# Designing a minibinder against a transglutaminase superfamily protein

The target was a transglutaminase superfamily protein from Alphaproteobacteria.

Target sequence: MGLWLWRLRVIEAAAWLGLWTVAIRVVPFRRFAGRLAKAPAVPVPTETVVRGRRVAAAVERATRFAPSRFLCLSRALALRTMLRRRGLPTRLHLSAGPADGGLAAHAWLTAGGVVLIGGGAAPGQVELASFD

Starting binder: DDYDELEKYGFRPENEETKELMVVLINASGNLKEKGYSKKEISKVLAEIVKAYLKGDKKKYNKLKDKYKKKKLKKNKGEYLDDFIFYFQ

Here is the predicted structure of the unmutated complex.
Amino acid sequence: MGLWLWRLRVIEAAAWLGLWTVAIRVVPFRRFAGRLAKAPAVPVPTETVVRGRRVAAAVERATRFAPSRFLCLSRALALRTMLRRRGLPTRLHLSAGPADGGLAAHAWLTAGGVVLIGGGAAPGQVELASFD
Amino acid sequence: DDYDELEKYGFRPENEETKELMVVLINASGNLKEKGYSKKEISKVLAEIVKAYLKGDKKKYNKLKDKYKKKKLKKNKGEYLDDFIFYFQ
């Protein structure tokens, strides 16, 4: 029973990972950013953090199907989509800093202030923006 | 103003200073792309802007801000944002 539900969550995560990986390369960000901002606002109970970690684990497991292909933004967006479809509020964070002769950028997701995926802010970076 | 247009797409800067920084980065990337610079070349310029910001080198930061802020946006205000977000890949 629980193992079957787990397998379904990993498959769902893989589908969203694939979808967002393609979407961020072919759809202008501003076209989906408005849809990201329009998700219903709900309270963030303590239970949300526990559920969020379980869904995040499914996303992390799914990234192992193609580990070099799923970027940090795609992972954060996949988890965000899955959690918000379950009515769980999230916050997506974008940060940037200099590295390797260019701009290094990072994305991560929180719920109730707790980092669920992406590891949080990297040293030497500034947080530029966040999205609910 | 330009900041209000960006907020319509759901951007929420941490504070007024990072709001300004983000706009500077978006404008710089857009202006340089219109001039035909590659993504790698633009990335280096953006990194120099952020580096100056983080070091607190206000003279260099303001010089870079003024250099790229003088260009008016040629396209819809959201189109430079579309290009900028690719750096979060």
């Amino acid at each position: 029973m629980g193992l079957w539900l787990w397998r379904l969550r990993v498959i769902e995560a893989a589908a969203w990972l694939g979808l967002w990986t393609v979407a961020i390369r072919v759809v202008p960000f501003r076209r989906f950013a408005g849809r990201l901002a329009k998700a219903p606002a709900v309270p963030v109970p303590t239970e949300t953090v526990v559920r969020g970690r379980r869904v995040a684990a499914a996303v992390e497991r799914a990234t192992r199907f193609a580990p070099s292909r799923f970027l940090c933004l795609s992972r954060a967006l996949a988890l965000r989509t899955m959690l918000r479809r379950r009515g769980l509020p999230t916050r997506l964070h974008l940060s940037a800093g200099p590295a390797d002769g260019g701009l290094a950028a990072h994305a991560w997701l929180t719920a109730g202030g707790v980092v669920l995926i992406g590891g949080g802010a990297a040293p030497g970076q500034v947080e530029l923006a966040s999205f609910d | 103003d330009d900041y209000d247009e960006l907020e319509k797409y759901g951007f929420r800067p941490e504070n007024e200073e990072t709001k300004e920084l983000m706009v500077v980065l978006i404008n710089a990337s857009g202006n340089l792309k219109e001039k035909g610079y590659s993504k790698k070349e633009i990335s280096k310029v953006l990194a120099e802007i952020v580096k100056a910001y983080l070091k607190g080198d206000k003279k260099k930061y303001n010089k870079l801000k003024d250099k790229y802020k003088k260009k008016k946006l040629k396209k819809n205000k959201g189109e430079y944002l579309d290009d900028f977000i690719f750096y979060f890949q």

All structures and binding changes here were computed, not measured in a lab.

## The helical contacts

Our first mutant was L21F/E79R. The binder's L21, in helix 2, lay against target V126 and L128, and E79, in helix 5, formed a salt bridge with target R30. The pair is worth a look because it sharply impaired predicted binding. F21 held only V126, the bridge vanished, and binder L25 left L128. The larger ring may have crowded this patch.

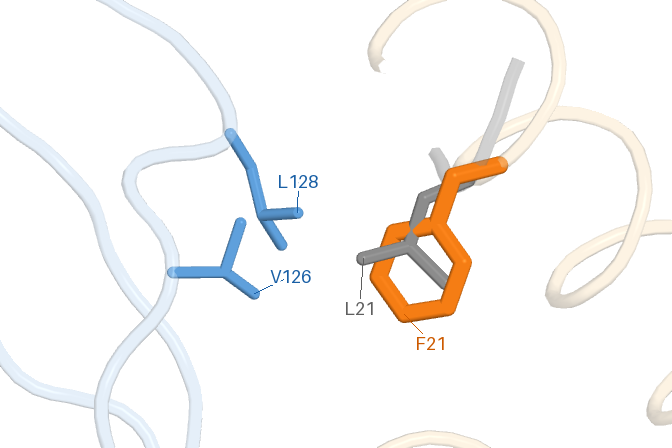
L21F beside target V126 and L128, with the old side chain gray, the new one orange and target residues blue. Only one of the repeated predictions is pictured each time, with dashes for its possible hydrogen bonds; a bond that most other predictions lack is treated as absent in the text.

Next came V50Y/Q89L. V50, in helix 3, touched target P98 and L103, while loop residue Q89 grazed target L71 and L73. The takeaway: modelled binding deteriorated badly. Y50 added a hydrogen bond to the target's A96 backbone and L89 reached target I24 and R25, but binder Y9 and R12 lost contacts. Making room for the new side chains may have strained the fit elsewhere.

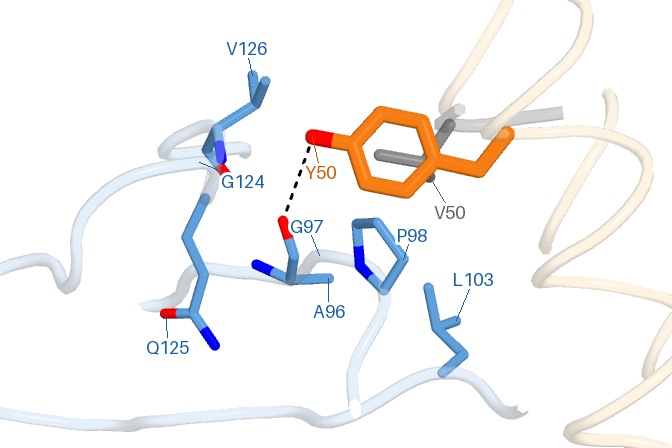
V50Y with target A96, G97, P98 and L103.

In Y9E/A47I, helix 1's Y9 had rested on target R30, and helix 3's A47 on target P98, G102 and L103. This mutant was expected to lose much of its affinity. E9 made a salt bridge with R30, but I47 lost P98. Branched isoleucine was perhaps too bulky for alanine's niche.

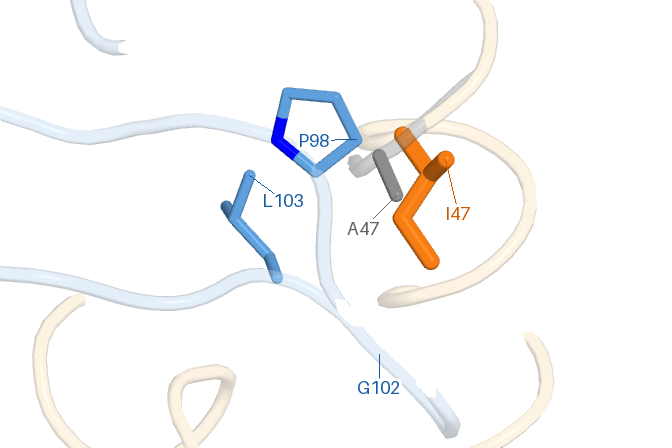
A47I with target P98, G102 and L103.

E79G/Y87M replaced the glutamate bridging to target R30 and a helix 5 tyrosine lying on target L103. Introducing it lowered predicted affinity. G79 made no lasting contact, M87 only skimmed the target, and binder D82 lost its hydrogen bond to R30's backbone. Glycine may have loosened the helix.

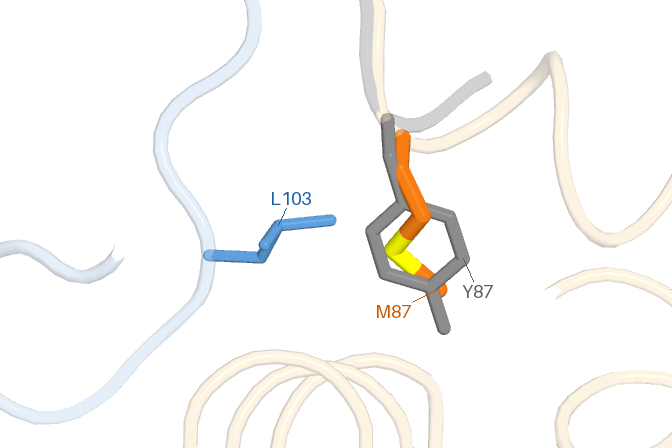
Y87M beside target L103.

E79R/Y87Q changed the same partners of target R30 and L103. In the model, it performed on par with the parent sequence, which we kept. R79 had no stable contact and Q87 just brushed target A105. Neither original side chain seemed essential, which cast suspicion on L21F in the first mutant.

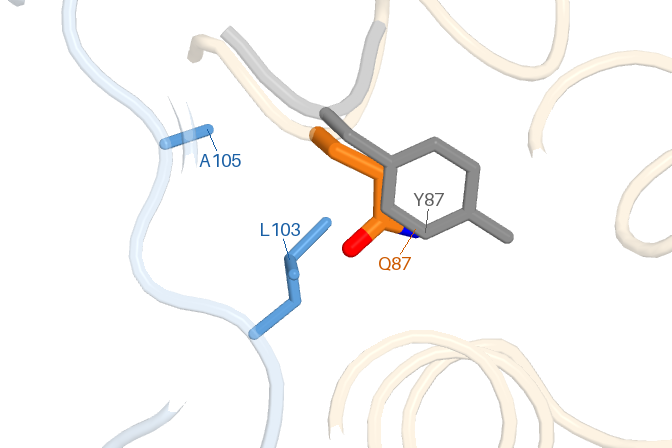
Y87Q with target L103 and A105.

Y9F/Q89F put phenylalanine in place of Y9, on target R30, and Q89, at the edge of target L71 and L73. The predicted binding outlook was negative. F9 kept R30 and F89 met target C72, L73 and A105, while binder Y87 slipped off target L103. The new ring may have displaced its neighbors.

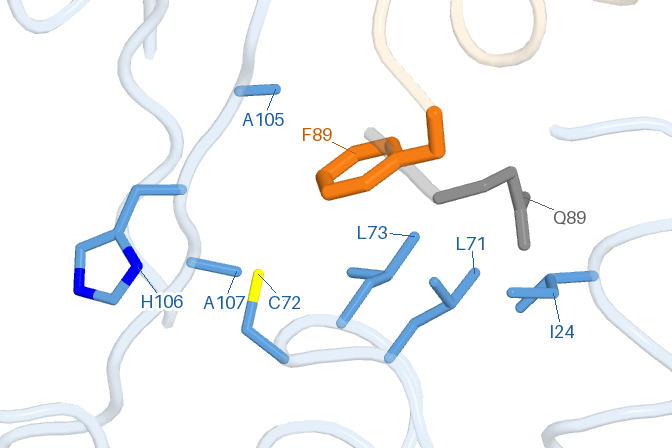
Q89F among target C72, L73 and A105.

Then came S43V/F86W. S43, in helix 3, hydrogen-bonded to the backbone of target L103; F86, in helix 5, had no regular partner. This one merits a look because it weakened computed binding. W86 found target I24 and R25, but V43 merely leaned on target G102. Losing serine's hydrogen bonds plausibly outweighed the added surface.

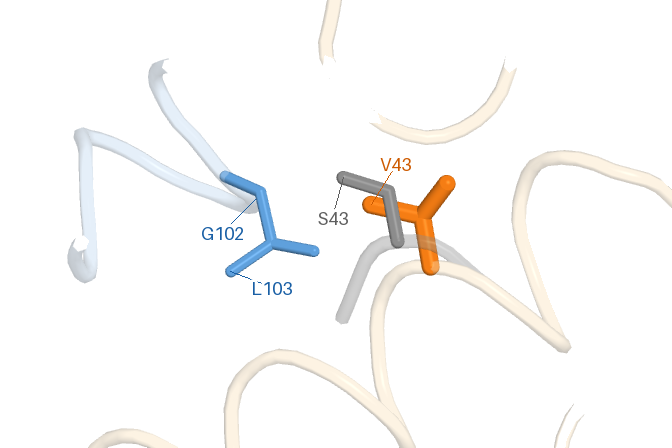
S43V with target G102 and L103.

Y9E/F86S altered the tyrosine on target R30 and the unengaged F86. Here the takeaway was that predicted binding held steady, so the parent sequence stayed. E9 still touched R30, and S86 remained uninvolved. Since glutamate was tolerated here, A47I looked the likelier cause of the Y9E/A47I loss.

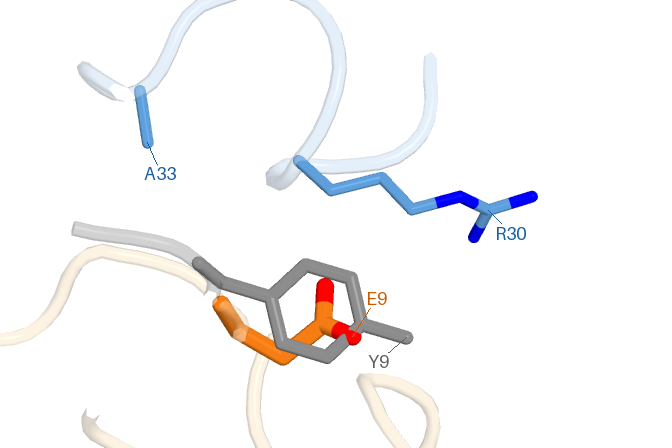
Y9E near target R30 and A33.

## The loops and the target's strands

In M22F/F88Y, helix 2's M22 had touched target L128, and loop residue F88 had touched target L94 and A105. The mutant was expected to match the parent sequence's affinity, and was not adopted. F22 extended to target A129, while Y88 traded L94 for L103 and a backbone hydrogen bond with A105. Gains and losses may have cancelled.

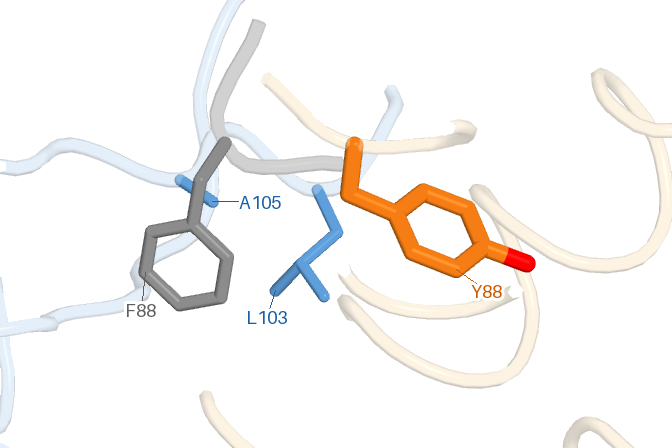
F88Y with target L103 and A105, the old binder laid onto the new pose.

Next was R12E/L73F. Loop residue R12 shared a backbone hydrogen bond with target S130 and a salt bridge with target D132, but sat near the like charge of target R91. The binder's L73, also in a loop, had no consistent target contact. Introducing the pair raised predicted affinity, and it became the parent sequence. E12 kept the backbone bond and formed salt bridges with target K38 and R91, while F73 stayed off the interface. Turning repulsion into attraction was the likely reason, though neither change was tested alone.

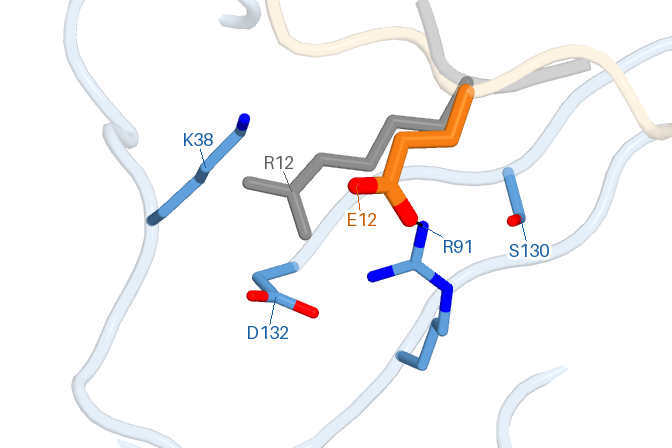
R12E among target K38, R91, S130 and D132.

E12Y/L54F replaced that glutamate, paired with target K38 and R91, and helix 3's L54, which now touched target V126. It performed far worse than the parent sequence in the model. The binder shifted, Y12 lost its salt bridges and backbone bond, and F54 met target G124. Lost charge pairing, added bulk or both could have been responsible.

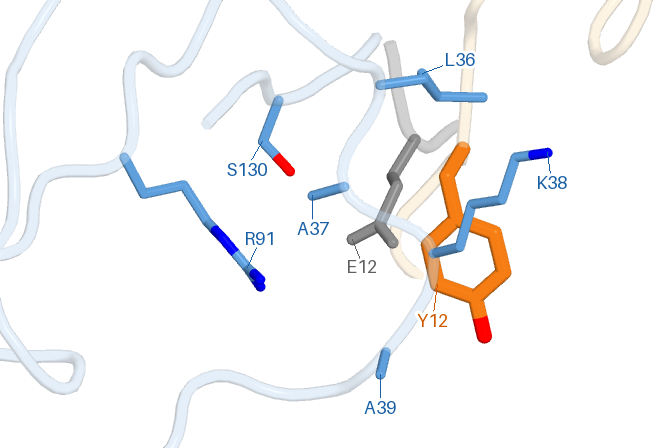
E12Y with target K38, A39, R91 and S130.

In K51E/Q89I, helix 3's K51 had lain on target P98, and Q89 had lightly touched target I24, R25, L71 and C72. The computed binding outlook was unfavorable. E51 retained P98, I89 settled against I24 and R25, and binder L54 lost target V126. These contacts offered no clear explanation, although every hydrophobic replacement of Q89 had accompanied a decline.

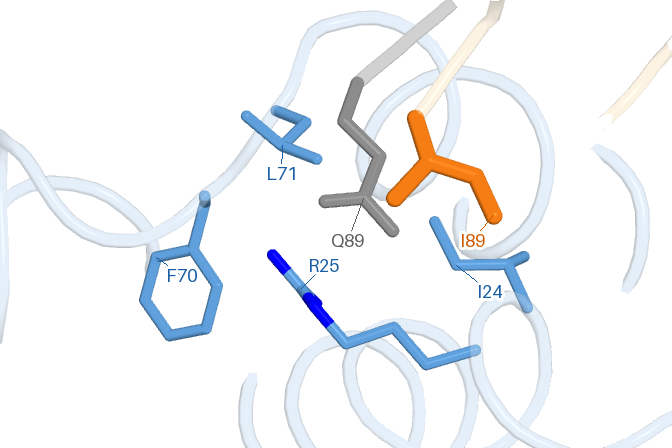
Q89I with target I24, R25 and L71.

P13S/M22F changed a loop proline that grazed target L128 and A129, and the methionine now resting on both. It deserves a look because it improved predicted binding, becoming the parent sequence. S13 hydrogen-bonded to L128's backbone, and F22 covered both residues. Unlike proline, serine offers hydrogen bond donors. M22F had been neutral alongside F88Y, so serine may have mattered more, but that was not isolated.

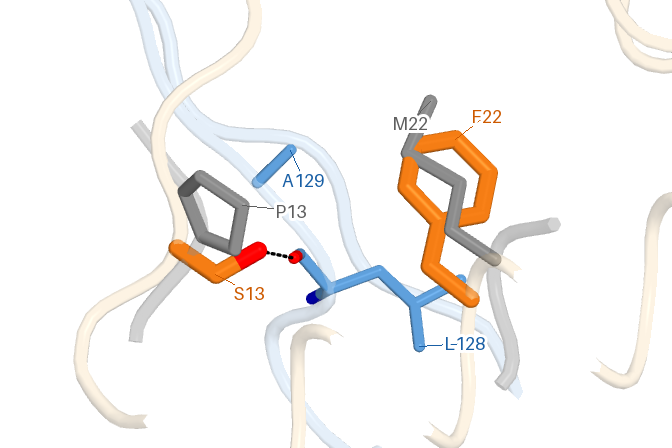
M22F and P13S with target L128 and A129.

## The hydrophobic patches and their rim

F22L/L25T changed helix 2's F22, on target L128 and A129, and L25, also on L128. The takeaway was that modelled binding deteriorated. L22 hardly reached L128, and T25 lost its hold. The smaller side chains probably left this hydrophobic spot poorly covered.

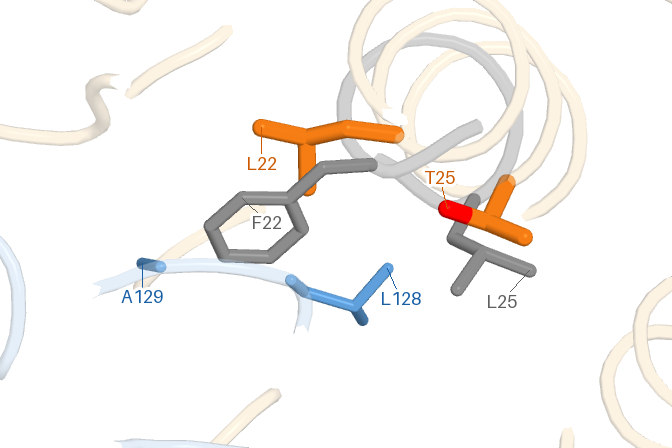
F22L and L25T with target L128 and A129.

Next came D82V/F88I. Helix 5's D82 hydrogen-bonded to the backbone of target F29 and R30 and made a salt bridge with R30. F88 now nestled among target F29, C72, L73, L94 and A105 to A107. The mutant was expected to lose affinity. V82 only leaned on F29, and I88 made no lasting contact. Losing either the polar anchor or the buried ring could explain it.

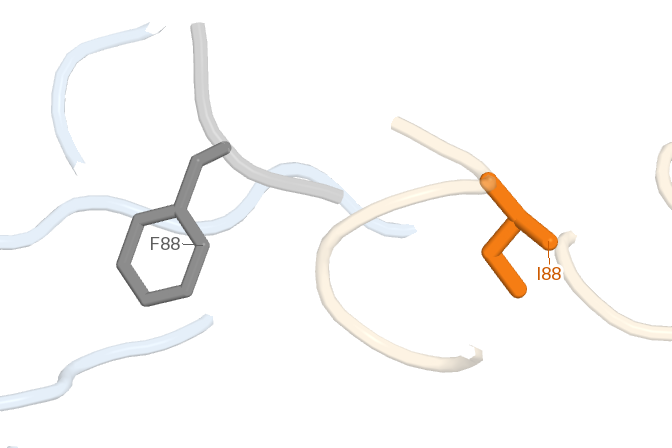
F88I, the old binder laid onto the new pose, with no target residue close enough to draw.

In F22Y/L54F, F22 had covered target L128 and A129, and L54 had skimmed target P98, G124 and V126. Introducing the pair greatly lowered predicted affinity. Y22 hydrogen-bonded to the backbone of target E127 and L128, and F54 pressed on target G124 to V126, but binder E12 and S13 lost their hydrogen bonds to that strand. The hydroxyl may have competed with S13, though L54F had now appeared in two steep declines.

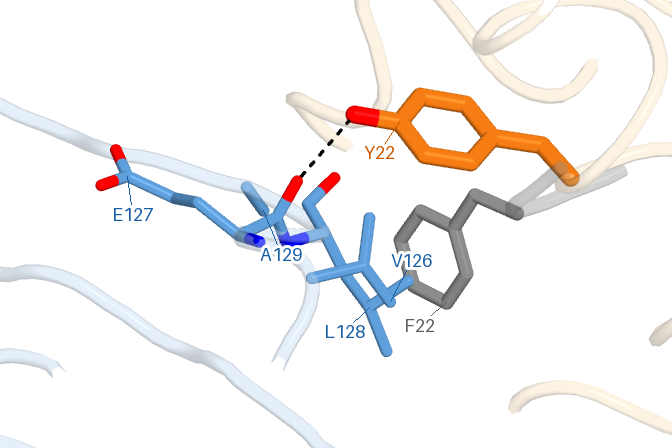
F22Y with target V126, E127, L128 and A129.

E12M/L46I replaced the glutamate paired with target R91 and a helix 3 leucine touching target L103. In the model, it performed worse than the parent sequence. I46 kept L103, and M12 kept the backbone bond to target S130, but lay against R91 and F131 without a salt bridge. The missing charge was the likeliest cause.

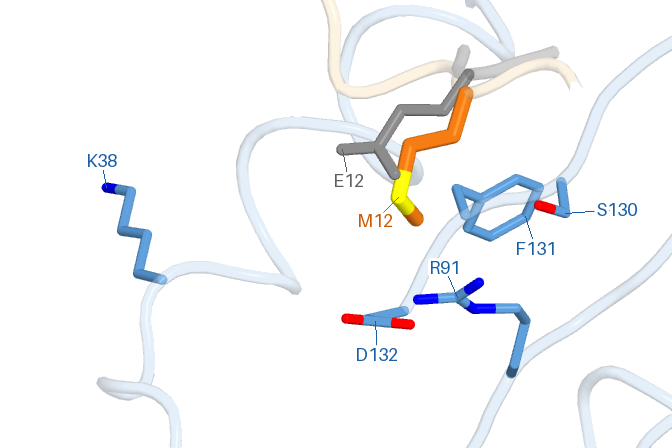
E12M with target R91, S130 and F131.

## The whole interface

The best design carried R12E/P13S/M22F/L73F. It was predicted to bind far better than the starting binder, with a confidently modelled interface.

Final binder: DDYDELEKYGFESENEETKELFVVLINASGNLKEKGYSKKEISKVLAEIVKAYLKGDKKKYNKLKDKYKKKKFKKNKGEYLDDFIFYFQ

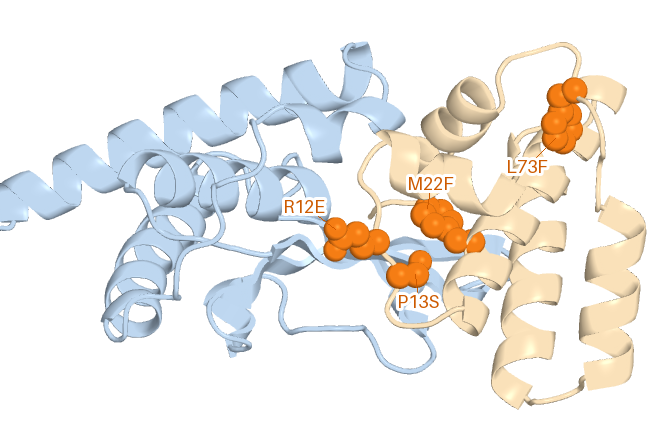
The final complex, with the target pale blue, the binder pale orange and the changed side chains as orange spheres.

What did this target want? With changes always paired, the lessons for single positions are inferences. Along the target's strand from V126 to F131, the predictions favored an acid at binder position 12, facing target R91, and serine at 13, bonding to the backbone. Beside these, they favored hydrophobic cover from binder F11, L21, F22 and L25.

Around target P98 and L103, they favored serine at binder position 43, a small alanine at 47, and aliphatic L46 and V50. At target F29 and R30, they favored the binder's D82 as a polar anchor, with an aromatic ring at 88 filling the adjacent hydrophobic site. Binder positions 9, 79, 86 and 87 tolerated some substitutions.

The predictions argued against extra bulk at 21, 47, 50 and 54, tyrosine at 22, smaller residues at 22 and 25 together, loss of the acid at 12, and hydrophobic replacements for Q89. New contacts often failed to help when existing ones were lost along the way.